Q: What is the target, and where does the binder sit?

A: It is a pyocin S6 family toxin immunity protein from Pseudomonas. The binder, a nanobody, is modelled against a largely hydrophobic patch of strands and the neighbouring loops and helix. Every structure and binding outcome here is predicted, not measured.

Q: Here is the target: MSEDDNKAGSPTLQRRNERDQQNLMFLCIAGFFPDGHENEFVQFELDVAPEFNQAVLDLIGWSSLEDGVRHGVVELTATQVRQIENVLGKPIPSDLDIYISVFA

And here is the starting nanobody: EVQLLESGGGEVQPGGSLRLSCAASGFSVEYSVMSWYRQAPGKQREWVSTIVTPEVIAYAESVKGRFTISRDNAKNTLYLQMSSLRAEDTAVYYCAALAYDSDGHVFGYYWGQGTLVTVKP

Predicted starting complex, target first:
Amino acid sequence: MSEDDNKAGSPTLQRRNERDQQNLMFLCIAGFFPDGHENEFVQFELDVAPEFNQAVLDLIGWSSLEDGVRHGVVELTATQVRQIENVLGKPIPSDLDIYISVFA
Amino acid sequence: EVQLLESGGGEVQPGGSLRLSCAASGFSVEYSVMSWYRQAPGKQREWVSTIVTPEVIAYAESVKGRFTISRDNAKNTLYLQMSSLRAEDTAVYYCAALAYDSDGHVFGYYWGQGTLVTVKP
């Protein structure tokens, strides 16, 4: 069983690479313009810090990160987005389609 | 520039096998969250399987033990090996990608055109 240091203090890009090296799963939130918009690129990206995992999982009805893989890429309801904003203390744009998935 | 091109669909007898392929370009399947979905006539699209890494894979209950998701990073291709096929597996199967770059940033959410699988009653 690996005893990885999951508290590396690197910036976002470095932190993701370190998570990949440590074979850790985490929740990724991504926002896109609604269907029919010419711009298909991501407009919003937010990685859920590990200390918030359980609160977010509870809000969306997933029992664990492993359970979350079973759902694939899931669109969040407006209610779920607002609840997650409150848990994370970070704004999430209300004019986007917001998705959540497990990344490793 | 991003493309997902499914192939391998067709007509098969119950109990038969098919392997679906999804050739990706414009992003890396290795860095991305890759999924299969399906849509039967008159039904909502349903999730079938997701692969995040070779060790982080999940399946819908209805296909567990019969379907295997995999990828070939050198060919940048996602696969779905289907066996023990049943009439209720008849659907258009879609490849989907939440695409990440090598720096670990998501940049797009893409779908293929679909490939039809028909299992004769």

Numbering sequentially along each chain, with no antibody scheme, which residues meet?

A: The binder's CDR3 loop lies across target C28, F32, V42, E45, V73, Y99 and F103. CDR1 also reaches target F103, while CDR2 covers the area around target V69 and R70. This design is the first incumbent, the running best that each variant is built on and compared with.

Q: Round 1 makes L98V and Y100L in CDR3. L98 rests on target F32 and V73, and Y100 on target C28 and F103. What happens?

A: The pair is predicted to weaken binding. No reliable pose emerges. Smaller side chains may cover the hydrophobic patch less well, though neither mutation can be singled out.

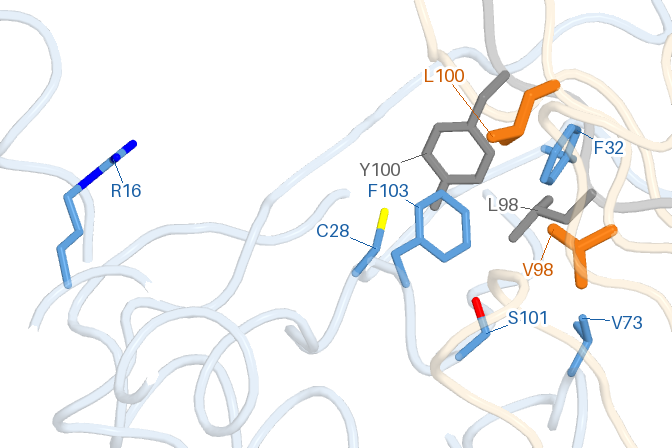
L98V and Y100L near target C28, F32, V73 and F103, with old side chains gray, new ones orange and target residues blue. Throughout, dashed lines are the polar contacts of just the one model drawn; the discussion ignores those that don't recur across predictions.

Q: Round 2 is F107I in CDR3, where F107 shares a backbone hydrogen bond with target V42. How does it fare?

A: Weaker binding is predicted, and the nanobody's placement becomes uncertain. Isoleucine can make the same backbone bond, so that contact does not explain the loss.

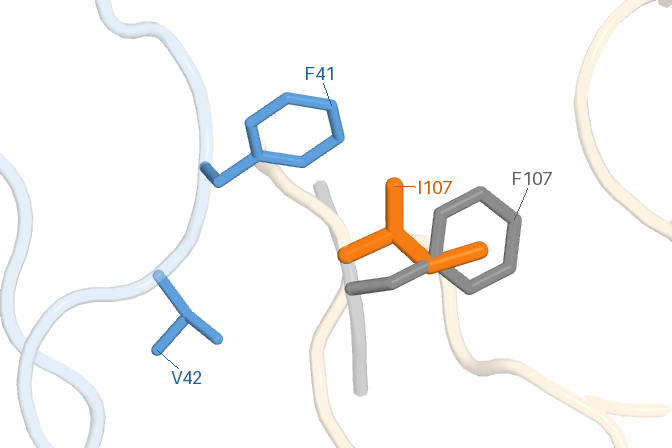
F107I beside target F41 and V42.

Q: Round 3 replaces the same partner of target V42 with leucine, F107L. What then?

A: This too is predicted to weaken binding. There is no dependable pose to show why.

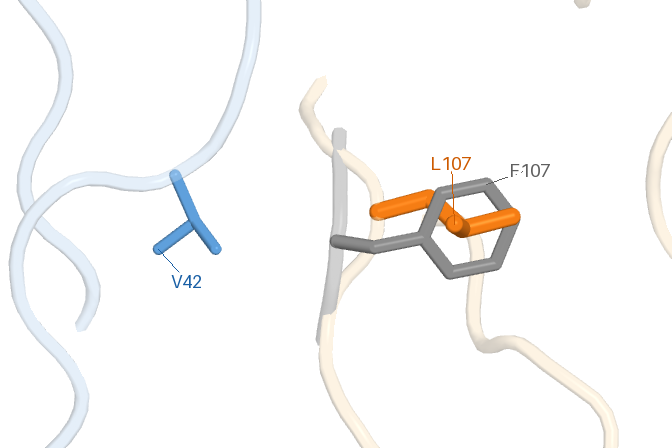
F107L laid onto the incumbent's pose, beside target V42.

Q: In round 4, Y100K swaps the ring touching target C28 and F103 for lysine. What is the effect?

A: Predicted binding is about the same, so the incumbent stays. K100 keeps target F103 but not C28, and binder L98 and V106 now reach that ring too. Lysine's hydrocarbon stem and these neighbours may make up for the tyrosine.

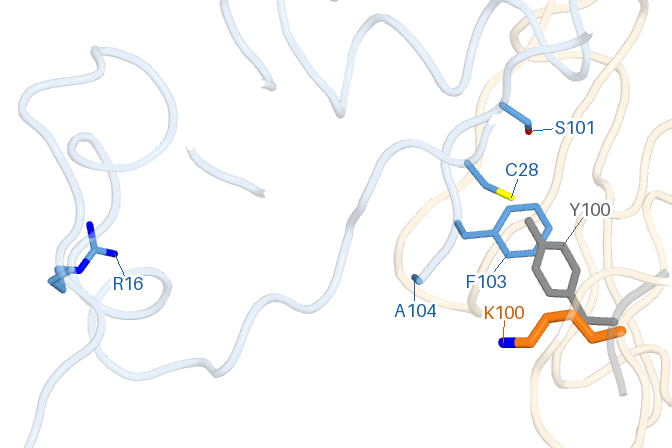
Y100K with target R16, C28, S101 and F103.

Q: Round 5 is D103E, at a CDR3 residue that only grazes target R16. Does it matter?

A: It leaves predicted binding essentially unchanged and is not kept. E103 just brushes target T12, so the same charge at the rim probably does much the same job.

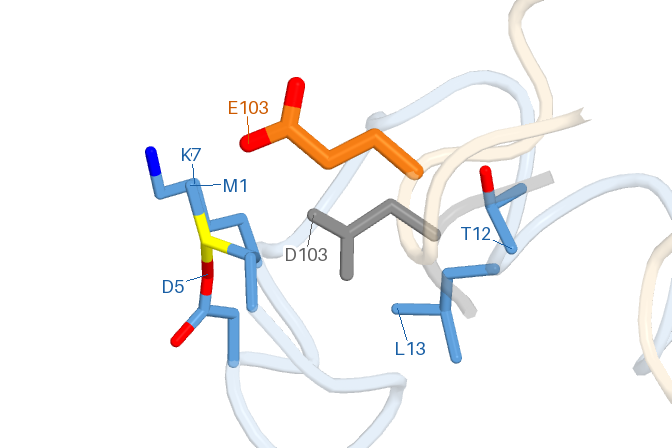
D103E near target K7, T12 and L13.

Q: Round 6 pairs G104L with V106A in CDR3. G104 skims target R16 and E45, while V106 leans on that glutamate and hydrogen-bonds to it through the binder backbone. And the result?

A: Binding is predicted to weaken, with no settled pose. Losing glycine's flexibility could strain the loop, or alanine could leave a gap.

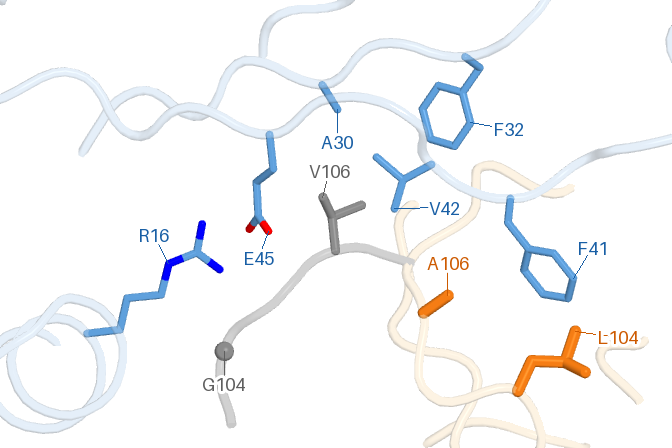
G104L and V106A laid onto the incumbent's pose, near target R16, F32, V42 and E45.

Q: What about round 7, V33W, at the CDR1 residue touching target F103?

A: It is predicted to weaken binding. The complex cannot be placed with confidence, perhaps because tryptophan is too bulky for this space.

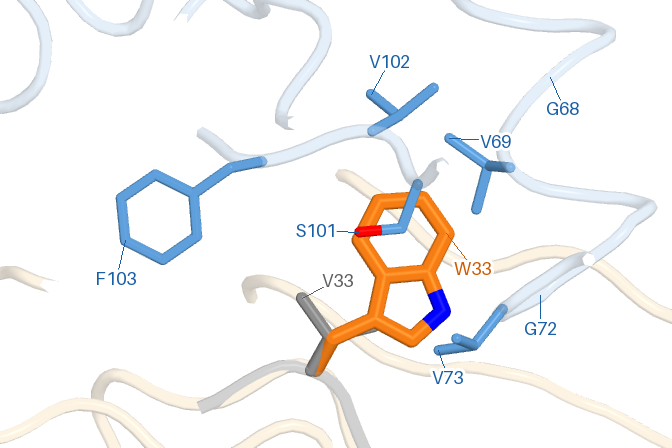
V33W laid onto the incumbent's pose, near target V69, V73 and F103.

Q: Round 8 combines T50V in CDR2 and S102Y in CDR3. T50 contacts target V69 and G72, and S102 has no steady partner. How do they do?

A: Together they are predicted to weaken binding, and no clear pose results. Valine resembles threonine in shape but lacks its hydroxyl, while tyrosine adds bulk. Either could be responsible.

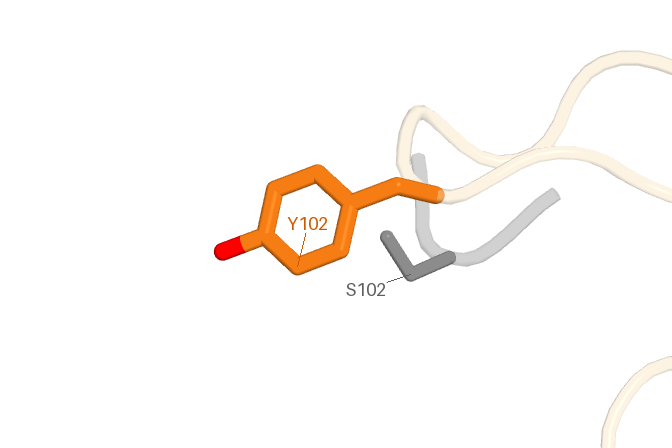
S102Y laid onto the incumbent's pose, with no target residue close enough to draw.

Q: Round 9 brings H105T and Y109V in CDR3. H105 lightly touches target T12 and E45, and Y109 lies against target F32, V73 and Y99. What follows?

A: The prediction is weaker binding, without a trustworthy pose. Valine probably cannot span the surface that tyrosine covers, although H105T may contribute.

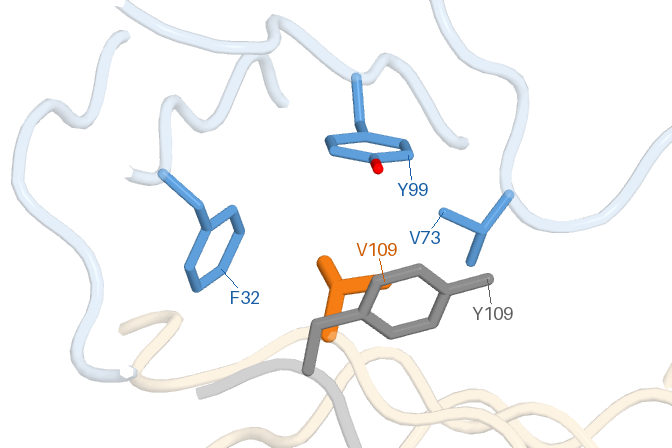
Y109V with target F32, V73 and Y99.

Q: Round 10 is I57V, at a CDR2 residue in marginal contact with target V69. Any difference?

A: Hardly any is predicted, and the incumbent stands. Valine makes the same faint contact, suggesting that the missing methyl group does little.

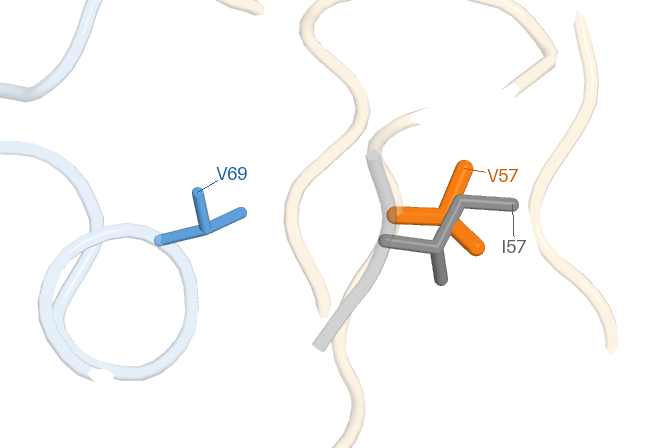
I57V beside target V69.

Q: Round 11 is T50F, at the threonine against target V69 and G72. What does a ring do there?

A: It is predicted to weaken binding. The docking is uncertain, but a residue so close to a target glycine plausibly has little room to grow.

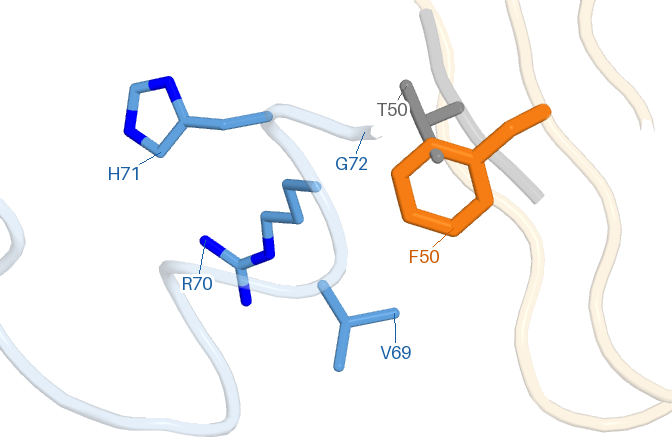
T50F near target V69, R70, H71 and G72.

Q: In round 12, V56Y changes the CDR2 valine lying on target M25 and V69. How does that go?

A: Predicted binding weakens. No convincing pose appears, possibly because tyrosine crowds a spot that suits a compact side chain.

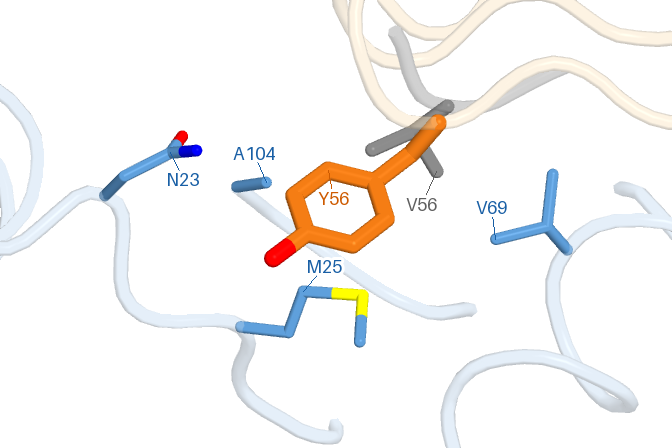
V56Y near target N23, M25, V69 and A104.

Q: Round 13 combines Y100K and F107I, replacing the tyrosine on target C28 and F103 and the phenylalanine bonded to target V42. What comes of it?

A: The pair is predicted to strengthen binding greatly and becomes the incumbent. K100 touches target F103, and I107 keeps the backbone bond. Binder L98 gains target F103 and binder V106 gains target V42, though framework Y37 loses its hydrogen bond to target V73.

Alone, Y100K is neutral and F107I unfavorable, so the benefit depends on the combination. Removing both rings may let CDR3 settle more closely onto the strands.

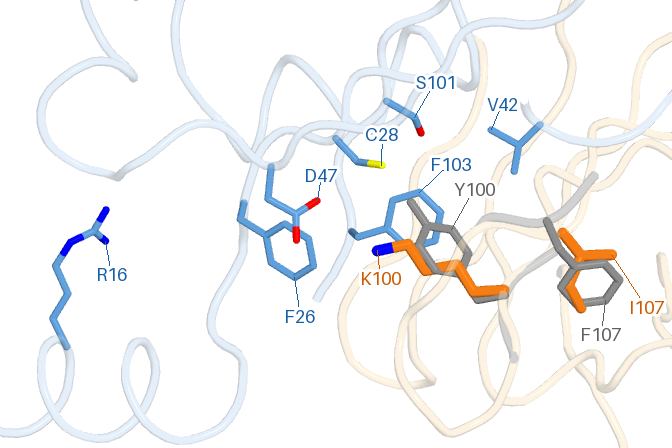
Y100K and F107I with target C28, V42, D47 and F103.

Q: Round 14 adds V52W in CDR2 and Y109L. V52 now touches target V69, F103 and A104, and Y109 still covers target F32, V73 and Y99. What is the outcome?

A: They are predicted to weaken binding sharply, leaving no credible pose. Crowding by tryptophan and loss of the tyrosine's broad face are both possible causes.

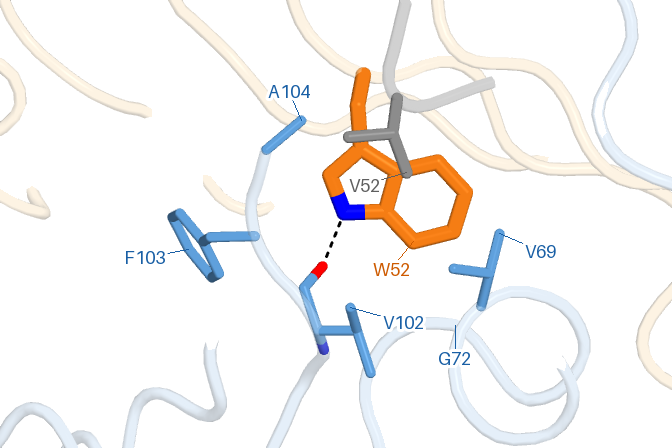
V52W among target V69, G72, F103 and A104.

Q: Round 15 is V106W. The valine contacts target A30, F32, V42 and E45, with its backbone bonded to the glutamate. How does tryptophan compare?

A: Much weaker binding is predicted. W106 keeps those contacts and adds target C28 and F103, but binder L98 loses target F32 and binder Y109 loses target Y99. The large ring seems to gain its contacts at its neighbours' expense.

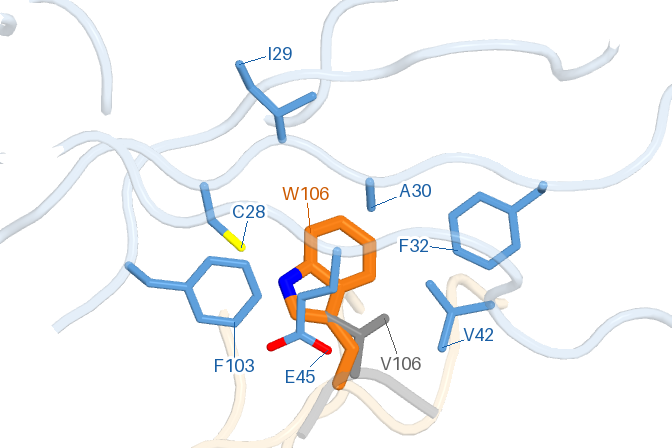
V106W among target C28, A30, F32, V42, E45 and F103.

Q: Round 16 is I57F, at the isoleucine that grazes target V69. What happens?

A: It is predicted to strengthen binding and is carried forward. F57 still only brushes target V69, and binder V52 loses its contact with that residue, so the contacts do not explain the gain.

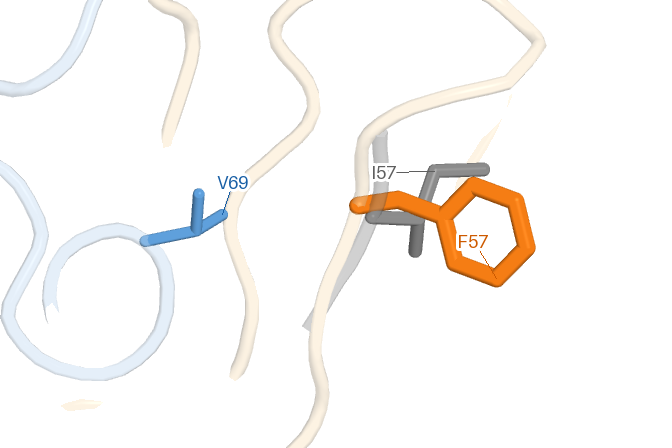
I57F beside target V69.

Q: Round 17 makes V52I, where valine rests on target F103 and A104. What does one more carbon do?

A: It is predicted to weaken binding greatly. I52 keeps both partners and adds target V69 and V102. However, binder T50 loses target V69, and binder K100 loses a salt bridge that it makes to target D47 in the incumbent. Even this little extra bulk may shift the surrounding interface.

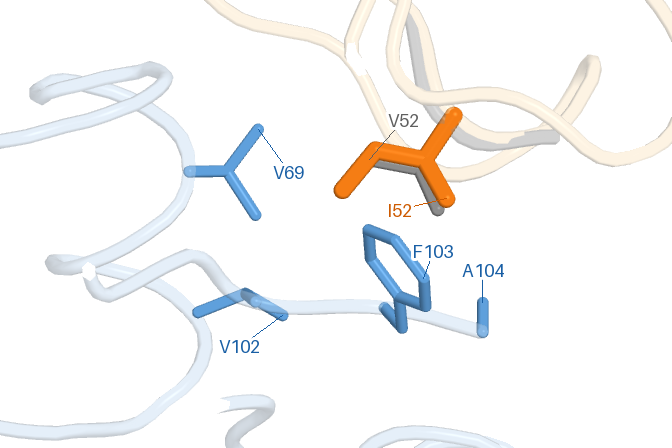
V52I with target V69, V102, F103 and A104.

Q: Round 18 is V33L, at the CDR1 valine on target F103. How does it fare?

A: Stronger binding is predicted, making this the incumbent. L33 touches both target V73 and F103, and binder I107 gains target F41. Binder V52 loses target A104, and the K100 salt bridge to target D47 goes, so that bridge appears dispensable. Leucine probably fills a space that valine underfills and tryptophan overfills.

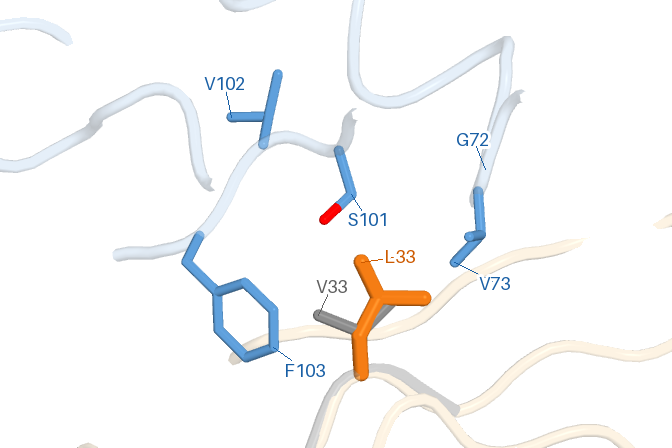
V33L near target G72, V73 and F103, with the old binder laid onto the new pose.

Q: Round 19 pairs K100A with Y109I. K100 lies on target F103, and Y109 on target F32, V73 and Y99. What is the result?

A: Binding is predicted to weaken substantially. A100 still touches target F103 and binder V52 regains target A104, but I109 keeps only target F32 and Y99. Reduced cover of target V73 may matter, as may the loss of lysine's length and charge.

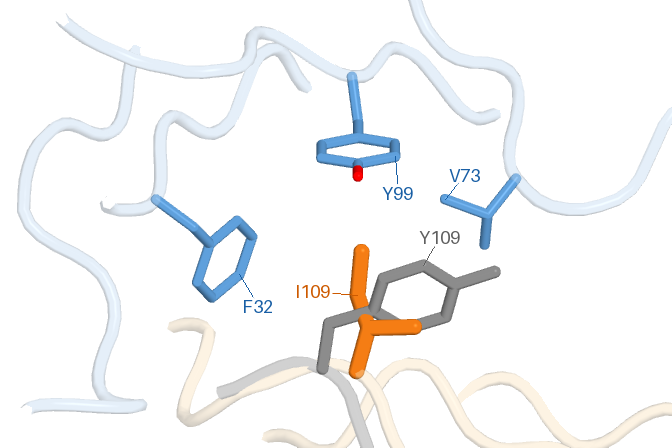
Y109I with target F32, V73 and Y99.

Q: Which design is best overall?

A: The round 18 incumbent, carrying V33L, I57F, Y100K and F107I, is predicted to bind far more strongly than the start. Its sequence is: EVQLLESGGGEVQPGGSLRLSCAASGFSVEYSLMSWYRQAPGKQREWVSTIVTPEVFAYAESVKGRFTISRDNAKNTLYLQMSSLRAEDTAVYYCAALAKDSDGHVIGYYWGQGTLVTVKP

Its interface is modelled with confidence and also takes in the target's N-terminal region. Binder F57 lies on target A8 and G9, and binder E55 meets target L13 and Q21. Framework I69 and R71 form backbone hydrogen bonds with target A8 and N6, respectively.

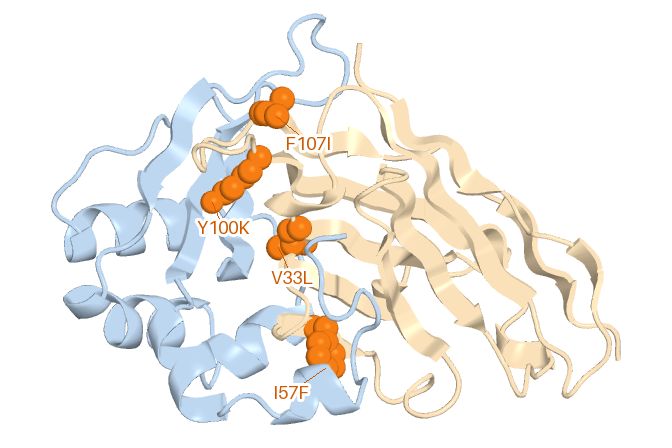
The whole final complex, with the target pale blue, the binder pale orange and the side chains that differ from the start as orange spheres.

Q: So what does this target want from a binder?

A: The predictions favor closely fitted hydrophobic cover of target F32, V73 and F103, supplied by leucines at binder positions 33 and 98 and tyrosine at 109. Every variant replacing L98 or Y109 fares worse, though always alongside another mutation. They also favor binder K100 and I107 as a pair, with the CDR3 backbone hydrogen-bonded to target V42 and E45, and phenylalanine at binder position 57.

Elsewhere on the binder they favor compact side chains: threonine at 50 and valine at 52, 56 and 106. They disfavor large aromatics at 33, 50, 56 and 106, and even isoleucine at 52. Extra contacts at one position appear to be a poor trade when they pull its neighbours off the hydrophobic patch.